# Designing a minibinder against a Crocinitomicaceae cytidine deaminase

A phenylalanine on a loop, with acidic residues nearby, marks this site on cytidine deaminase from Crocinitomicaceae. The starting design is a 68-residue minibinder that meets it with two helices and a loop. All structures and binding outcomes here are computed from models of the complex, not measured.

Target: MGSNRIEIFYDSYHLDDIVEEDLRSQILSTIAFADNAYAPYSKFKVSAIIRLENGLLVKGANVENASYPVSNCAERNVLSHTTTNYPKETIASICIYADKNLKKPVPPCGLCRQTLLEIENRQDSPIKVYLVTKSKKIVEFHQAKDLLPFSFDATFLAE

Starting binder: SNEIENRRLSYKLKPILRKLLRKSRESGDEKSIKAVAKLMEMFHKNPFMSSKELEKVAKEVEKIEKAQ

Backbone model:
Amino acid sequence: MGSNRIEIFYDSYHLDDIVEEDLRSQILSTIAFADNAYAPYSKFKVSAIIRLENGLLVKGANVENASYPVSNCAERNVLSHTTTNYPKETIASICIYADKNLKKPVPPCGLCRQTLLEIENRQDSPIKVYLVTKSKKIVEFHQAKDLLPFSFDATFLAE
Amino acid sequence: SNEIENRRLSYKLKPILRKLLRKSRESGDEKSIKAVAKLMEMFHKNPFMSSKELEKVAKEVEKIEKAQ
Repeated sequence: MGSNRIEIFYDSYHLDDIVEEDLRSQILSTIAFADNAYAPYSKFKVSAIIRLENGLLVKGANVENASYPVSNCAERNVLSHTTTNYPKETIASICIYADKNLKKPVPPCGLCRQTLLEIENRQDSPIKVYLVTKSKKIVEFHQAKDLLPFSFDATFLAE
Repeated sequence: SNEIENRRLSYKLKPILRKLLRKSRESGDEKSIKAVAKLMEMFHKNPFMSSKELEKVAKEVEKIEKAQ
């Protein structure tokens, strides 16, 4: 019994620092896709684009409801679509953009972090997470589990 | 564990690579730009490099740093 530590690793950089054309393209597409959000009440548009290991892109944006608990966030939108329409494909990464002028990117909510972790565990390979600001600053996590330390997962359901 | 140490080294090397890329672009050193970009692409492809792979990358980073 003793003191313990969990380390969370992430990178911060700018779009101009990216050498990979596929990543740059995914980020720019995510920024552009925010225009597809249905956000008449908050005016807070969020988009997300998943890149599958086979190279396909799956796009989503938030869909608000006047009853806010009914709203569907961009991340859950695209994760649910991917899980059901591409159930055998491995997710390589997800890029998330919020169309608001902030110094730091908007991170996924706890529900979306748990959803990401479920899929990462199911596929047994890391899902890279890119969070993008309006000024094109990038925060990168190499795996979804880094967003949800000390989490609940399926290992706690085993006997 | 080896995984944590490898991640610590990766996160030390990646910012160095980004700095080297900017410096190489500013000086117009095409050979260094290509070398740095290749190393950055390796991290993009596999962010969880082995200890052996990371030692090789660290050696290449040091060579590029000294050339500048």

Each step makes several replacements in the incumbent, the best design so far. Replacements always concern the binder.

## Step 1: K14→Y + E41→R + F48→R

Problem: What do these replacements in both helices and the loop do?

Solution: They bring a large predicted loss, with no reliable pose. Binder K14 had salt bridges to target D11 and E140, which tyrosine cannot form, while binder F48 rested against target P126, H142 and Q143. Either change could be responsible.

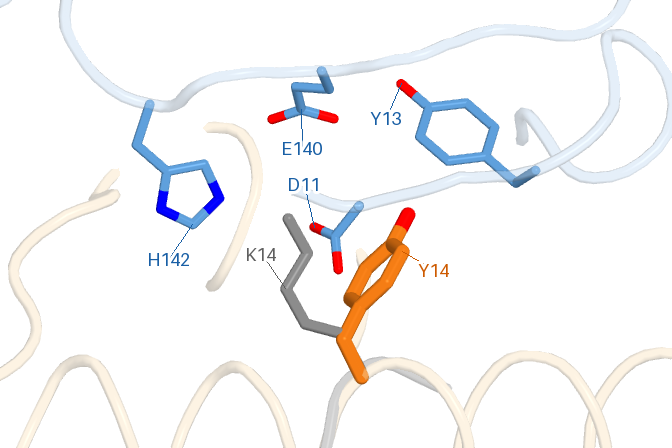
K14→Y overlaid on the incumbent's pose near target D11, Y13, E140 and H142, with the old side chain gray, the new orange and target residues blue. Throughout, dashed lines are the polar contacts of just the one model drawn; some don't hold up in repeat predictions, and the text doesn't count them.

## Step 2: K14→H + E41→N + P47→Q

Problem: How do neutral polar side chains fare here?

Solution: Computed binding goes down sharply. Binder H14 hydrogen-bonds to target D11 but gives up lysine's salt bridges, suggesting that charge matters. Binder Q47 touches target K128 instead of H142, and binder R22 loses its salt bridge to target D17.

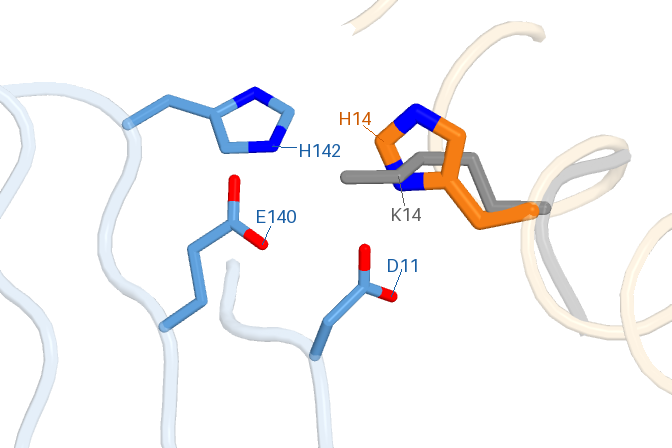
K14→H beside target D11, E140 and H142.

## Step 3: R7→M + R18→E + E41→A

Problem: What follows when helix 1 trades two arginines and helix 2 a glutamate?

Solution: Predicted affinity decreases greatly, and the placement becomes uncertain. Binder R7 had paired with target D146, and binder R18 with target D11. Methionine cannot form a salt bridge, and glutamate would plausibly be repelled by target D11 and D17.

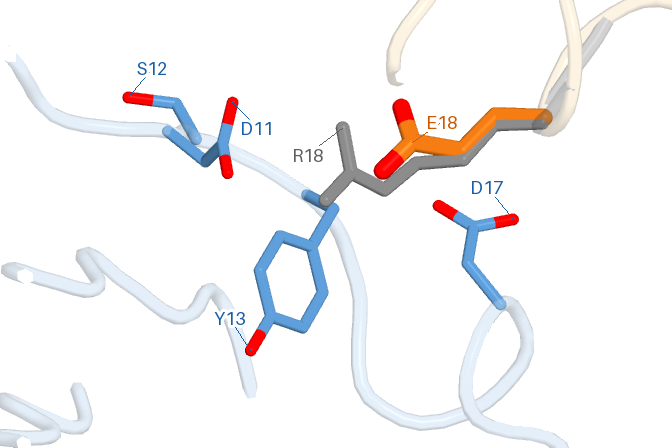
R18→E overlaid on the incumbent's pose near target D11, S12, Y13 and D17.

## Step 4: I4→N + Y11→V + E41→R

Problem: What comes of two smaller side chains in helix 1 and a charge reversal in helix 2?

Solution: The result is a predicted gain, and this becomes the incumbent. Binder N4 hydrogen-bonds to target E7 and lies against F9, both only grazed by isoleucine. Binder V11 keeps just F9 of tyrosine's partners, while binder R7 gains a hydrogen bond to target H142, as Y11 once had. Binder R41 removes a like-charge pairing with target E20.

Together these apparently outweigh the salt bridges lost from binder K14 to target E140 and from binder R18 to target D11. No single replacement can take the credit.

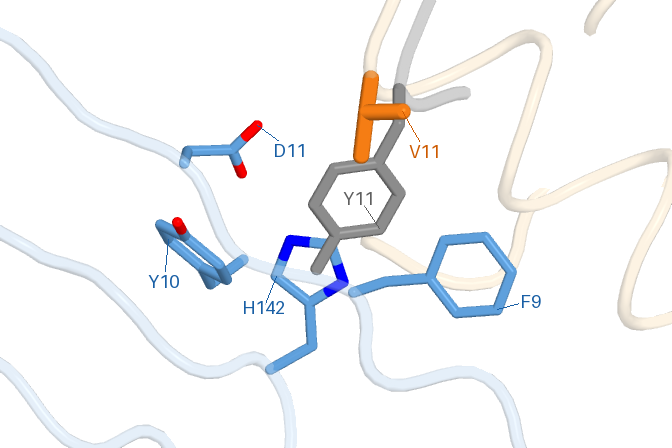
Y11→V beside target F9, Y10, D11 and H142.

## Step 5: N4→D + R8→K + K14→R

Problem: Does helix 1 respond to an added acid and two exchanges of basic residues?

Solution: Computed binding holds about level, and the incumbent stays. Binder R14 restores the salt bridge to target E140, but binder D4 trades a hydrogen bond with target E7 for a like-charge encounter, so the effects may cancel. Binder K8 preserves arginine's contacts with target E7 and F9.

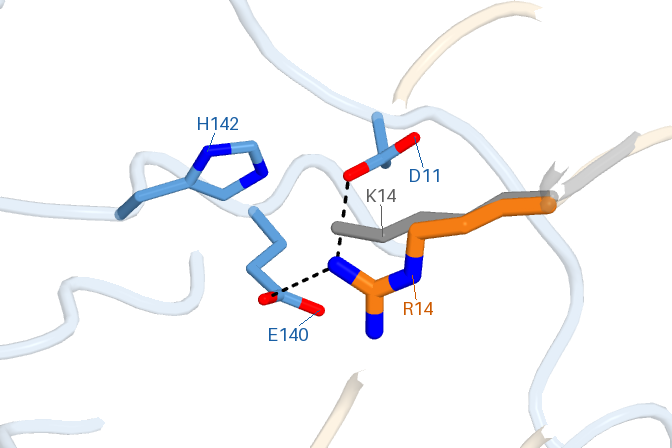
K14→R beside target D11, E140 and H142.

## Step 6: N4→H + R18→G + P47→A

Problem: What happens with histidine and glycine in helix 1 and alanine in the loop?

Solution: A large predicted loss follows, without a trustworthy pose. Glycine removes the binder side chain lying against target Y13 and D17 and may loosen the helix. Binder P47's fit against target K128 and H142 and binder N4's hydrogen bond to target E7 are also at risk.

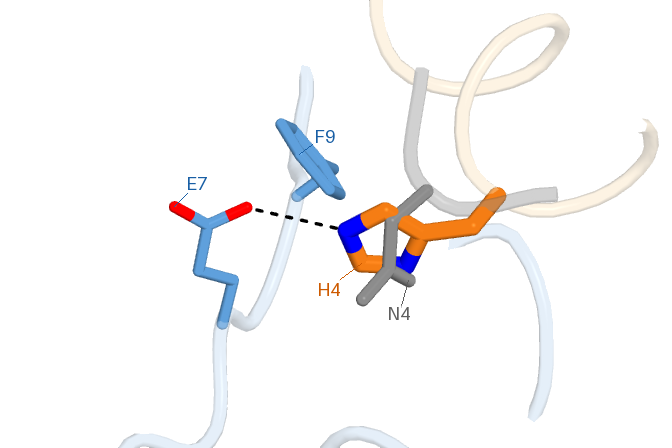
N4→H beside target E7 and F9.

## Step 7: R7→F + V11→A + R25→F

Problem: How does a more hydrophobic helix 1 perform?

Solution: Predicted affinity decreases steeply, and no dependable pose emerges. Phenylalanine cannot reproduce binder R7's polar bonds to target H142 and D146, or binder R25's hydrogen bond to the backbone of target D16. Alanine also offers target F9 less surface than valine.

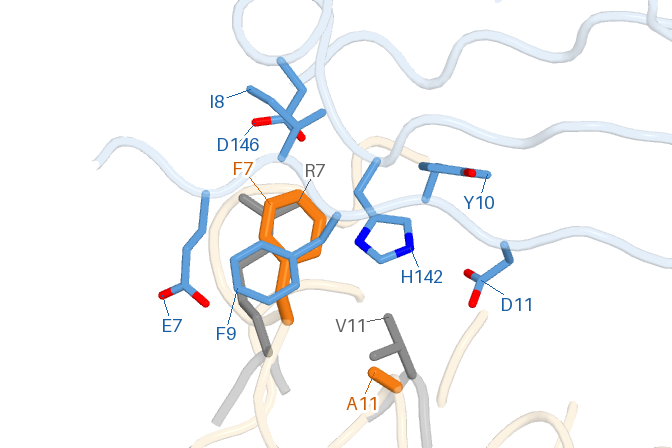
R7→F + V11→A overlaid on the incumbent's pose near target E7, I8, F9, Y10, D11, H142 and D146.

## Step 8: N4→Q + L21→N + R25→L

Problem: What is the effect of rearranging polar and nonpolar groups along helix 1?

Solution: Computed binding goes far down, leaving the pose unresolved. Leucine cannot supply binder R25's hydrogen bond to target D16. Binder L21 only skimmed target D17 and V19 but may support the fold, and glutamine may fit target E7 differently from asparagine.

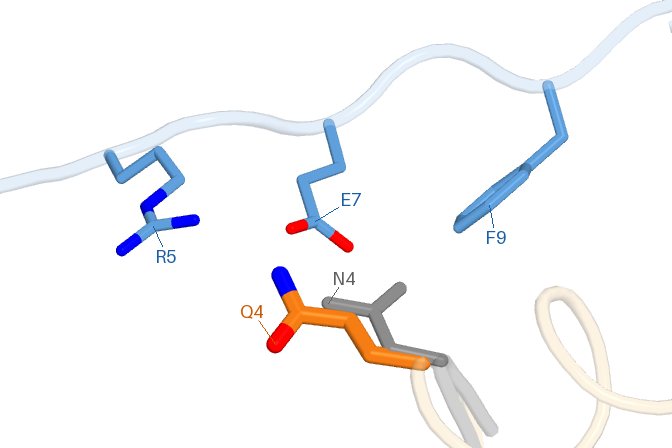
N4→Q beside target R5, E7 and F9.

## Step 9: K14→R + M40→L + S50→K

Problem: How does arginine in helix 1 combine with leucine in helix 2 and lysine in the loop?

Solution: Predicted affinity increases, making this the incumbent. Binder R14 adds a salt bridge to target E140 while retaining D11 and H142. Binder L40 meets target V19 as methionine did, and binder position 50 makes no lasting contact before or after. The bridge is a plausible contributor, although it also appeared in step 5 without a net gain.

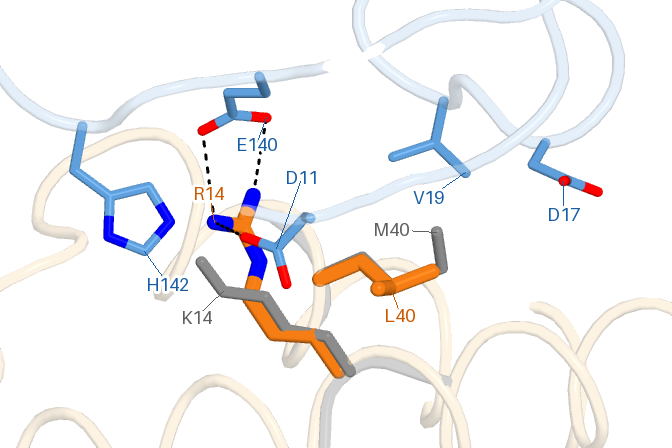
K14→R + M40→L beside target D11, D17, V19, E140 and H142.

## Step 10: L21→I + K45→E + F48→Q

Problem: What results from a leucine isomer, a reversed charge and a polar loop residue?

Solution: The predicted loss is large. Binder Q48 keeps target P126 but drops H142 and Q143, suggesting that the ring's breadth is useful. Binder N4 leaves target E7 and F9, and binder E45 has no stable partner. Closer contact between binder I21 and target D17 and V19 does not compensate.

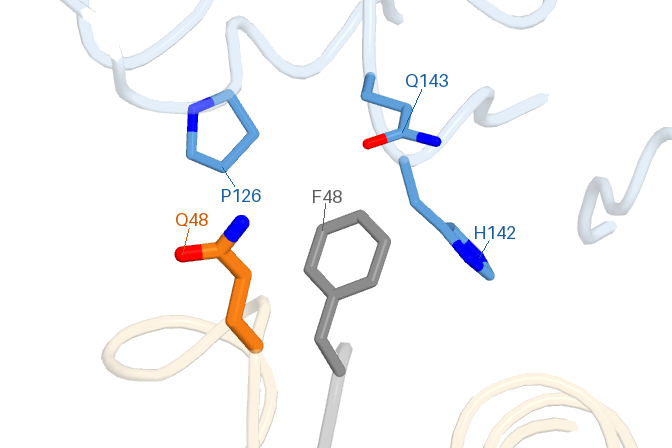
F48→Q beside target P126, H142 and Q143.

## Step 11: R41→I + H44→Q + K45→I

Problem: How does helix 2 fare with these three replacements?

Solution: Computed binding goes down heavily. Local contacts explain little: binder Q44, like histidine, meets target E20, L23 and K128, and binder I41 settles against target V19. Farther away, hydrogen bonds from binder R14 to target H142 and binder R25 to target D16 disappear, perhaps reflecting a shifted fit.

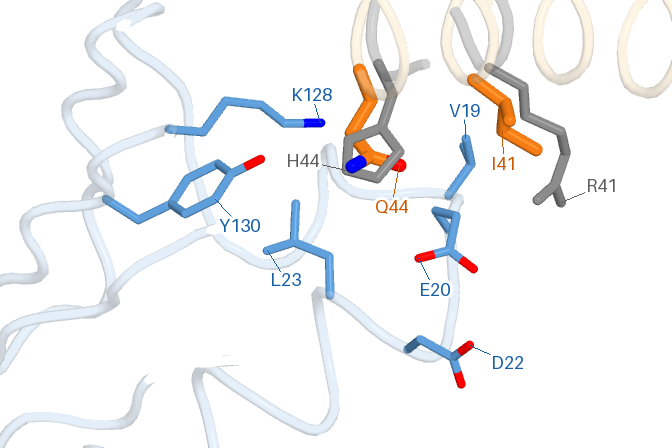
H44→Q + R41→I beside target V19, E20, D22, L23, K128 and Y130.

## Step 12: R14→K + R18→L + R22→K

Problem: What happens when three arginines in helix 1 are exchanged?

Solution: Predicted affinity is essentially unchanged, so the incumbent remains. Binder K14 still bridges to target D11 and E140, though its hydrogen bond to H142 goes. Binder L18 covers target Y13 and D17 as arginine did, suggesting that charge is optional there. Binder K22 loses the salt bridge to target D17.

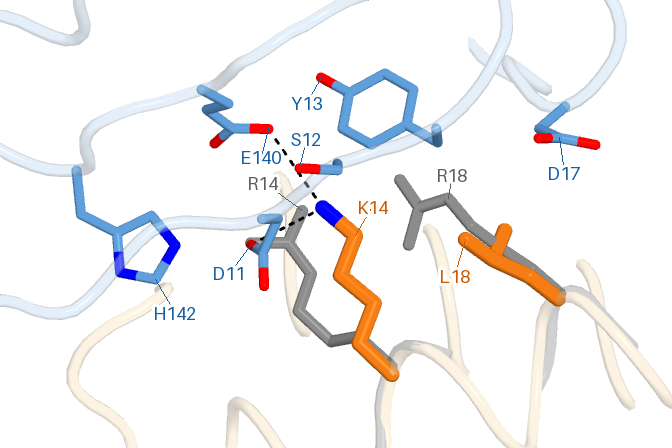
R14→K + R18→L beside target D11, S12, Y13, D17, E140 and H142.

## Step 13: R18→K + R25→E + L40→V

Problem: What do lysine and glutamate in helix 1 and valine in helix 2 produce?

Solution: They produce a large predicted loss and no credible pose. Binder E25 cannot donate arginine's hydrogen bond and brings negative charge toward target D16. Valine may also reach target V19 less well than leucine, while lysine's effect near target Y13 is unknown.

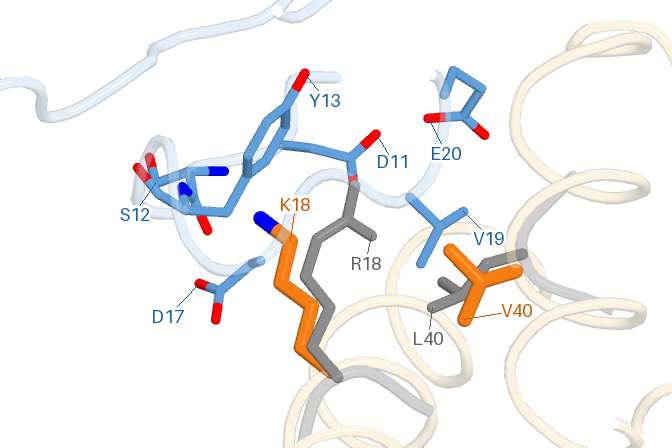
R18→K + L40→V overlaid on the incumbent's pose near target D11, S12, Y13, D17, V19 and E20.

## Step 14: N4→Y + R7→K + A37→Q

Problem: How do two larger side chains and an arginine-to-lysine exchange perform?

Solution: Predicted affinity decreases greatly. Binder K7 still touches target F9 but loses H142 and D146, and binder F48 moves from target P126 and Q143 toward F9. These look likelier causes than binder Y4, which keeps target E7 and F9, or binder Q37, which keeps target V19.

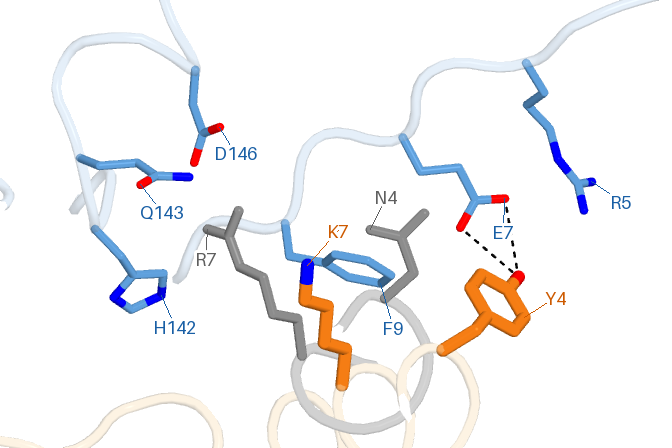
N4→Y + R7→K beside target R5, E7, F9, H142, Q143 and D146.

## Step 15: R7→W + R8→D + V11→M

Problem: What if early helix 1 receives tryptophan, aspartate and methionine?

Solution: Computed binding goes down a long way. Binder W7 and M11 both touch target F9, but the salt bridge to target D146 is gone. Binder D8 turns a salt bridge with target E7 into a like-charge pairing. Nonpolar contact seems a poor substitute for these charge pairs.

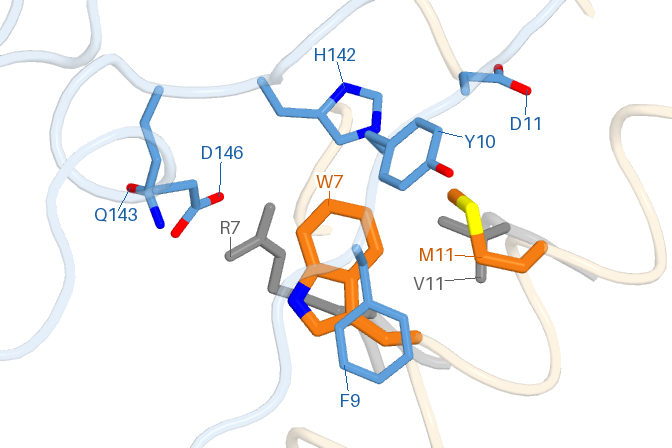
R7→W + V11→M beside target F9, Y10, D11, H142, Q143 and D146.

## Step 16: R18→F + A37→L + L40→I

Problem: What does added hydrophobic bulk across both helices do?

Solution: It brings a large predicted loss. The local partners persist, with binder F18 against target Y13 and D17, and binder L37 and I40 against target V19. As in step 11, binder R14 and R25 lose their hydrogen bonds to the target, so the new shapes may displace helix 1.

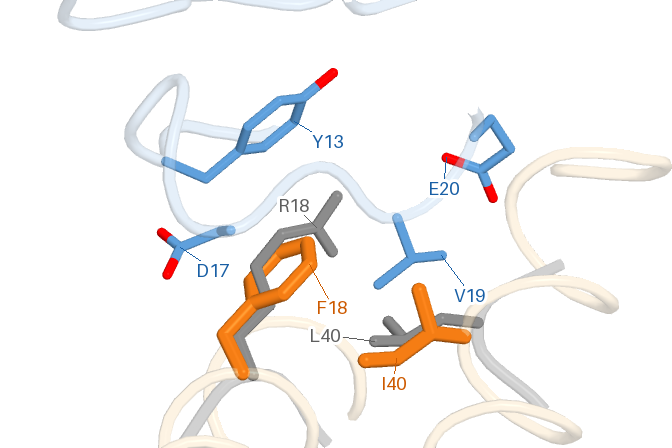
R18→F + L40→I beside target Y13, D17, V19 and E20.

## Step 17: R7→K + R18→H + K45→Y

Problem: How do lysine and histidine in helix 1 combine with tyrosine in helix 2?

Solution: Predicted affinity decreases. Binder K7 again misses target H142 and D146, perhaps lacking arginine's reach and broad hydrogen-bonding tip. Binder H18 retains target Y13 and D17, while binder Y45 only brushes the target.

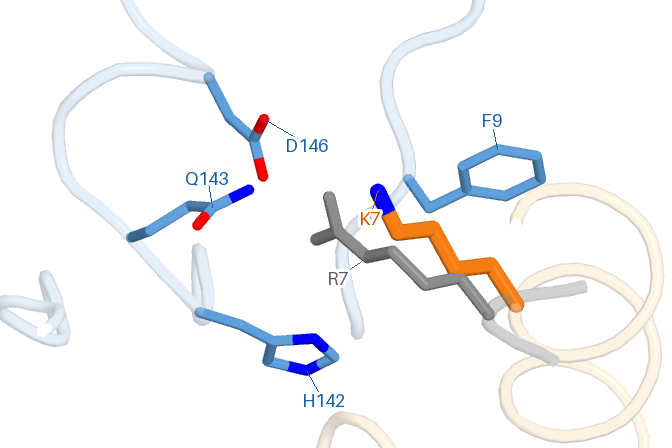
R7→K beside target F9, H142, Q143 and D146.

## The overall best design

The step 9 design finishes best, carrying I4→N + Y11→V + K14→R + M40→L + E41→R + S50→K. It shows a large predicted gain over the start and a confidently modelled interface.

Final binder: SNENENRRLSVKLRPILRKLLRKSRESGDEKSIKAVAKLLRMFHKNPFMKSKELEKVAKEVEKIEKAQ

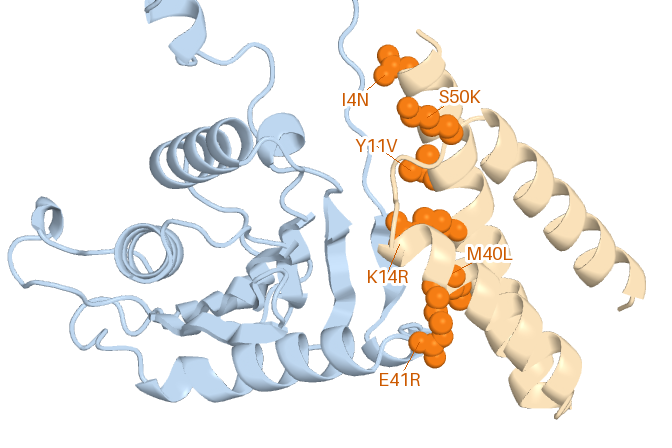
The final complex, with the target pale blue, the binder pale orange and side chains differing from the start as orange spheres.

## What this target wants from a binder

Because replacements always come in groups, these preferences are inferences. The predictions favor a basic helix 1: arginine at binder position 7 for target H142 and D146, arginine or lysine at 8 for target E7 and at 14 for target D11 and E140, and arginine at 25 for the target D16 backbone. Binder N4 and V11 suit the surface around target F9, while arginine or leucine at 18 covers target Y13.

Elsewhere they favor binder A37 and leucine or methionine at 40 against target V19, with binder H44 against target E20 and L23 and arginine at 41 nearby. Binder P47 and F48 cover the patch around target H142.

The predictions argue against acids facing the target's acids, neutral residues at binder position 14, extra bulk at 37, and giving up binder R7, R25, P47 or F48.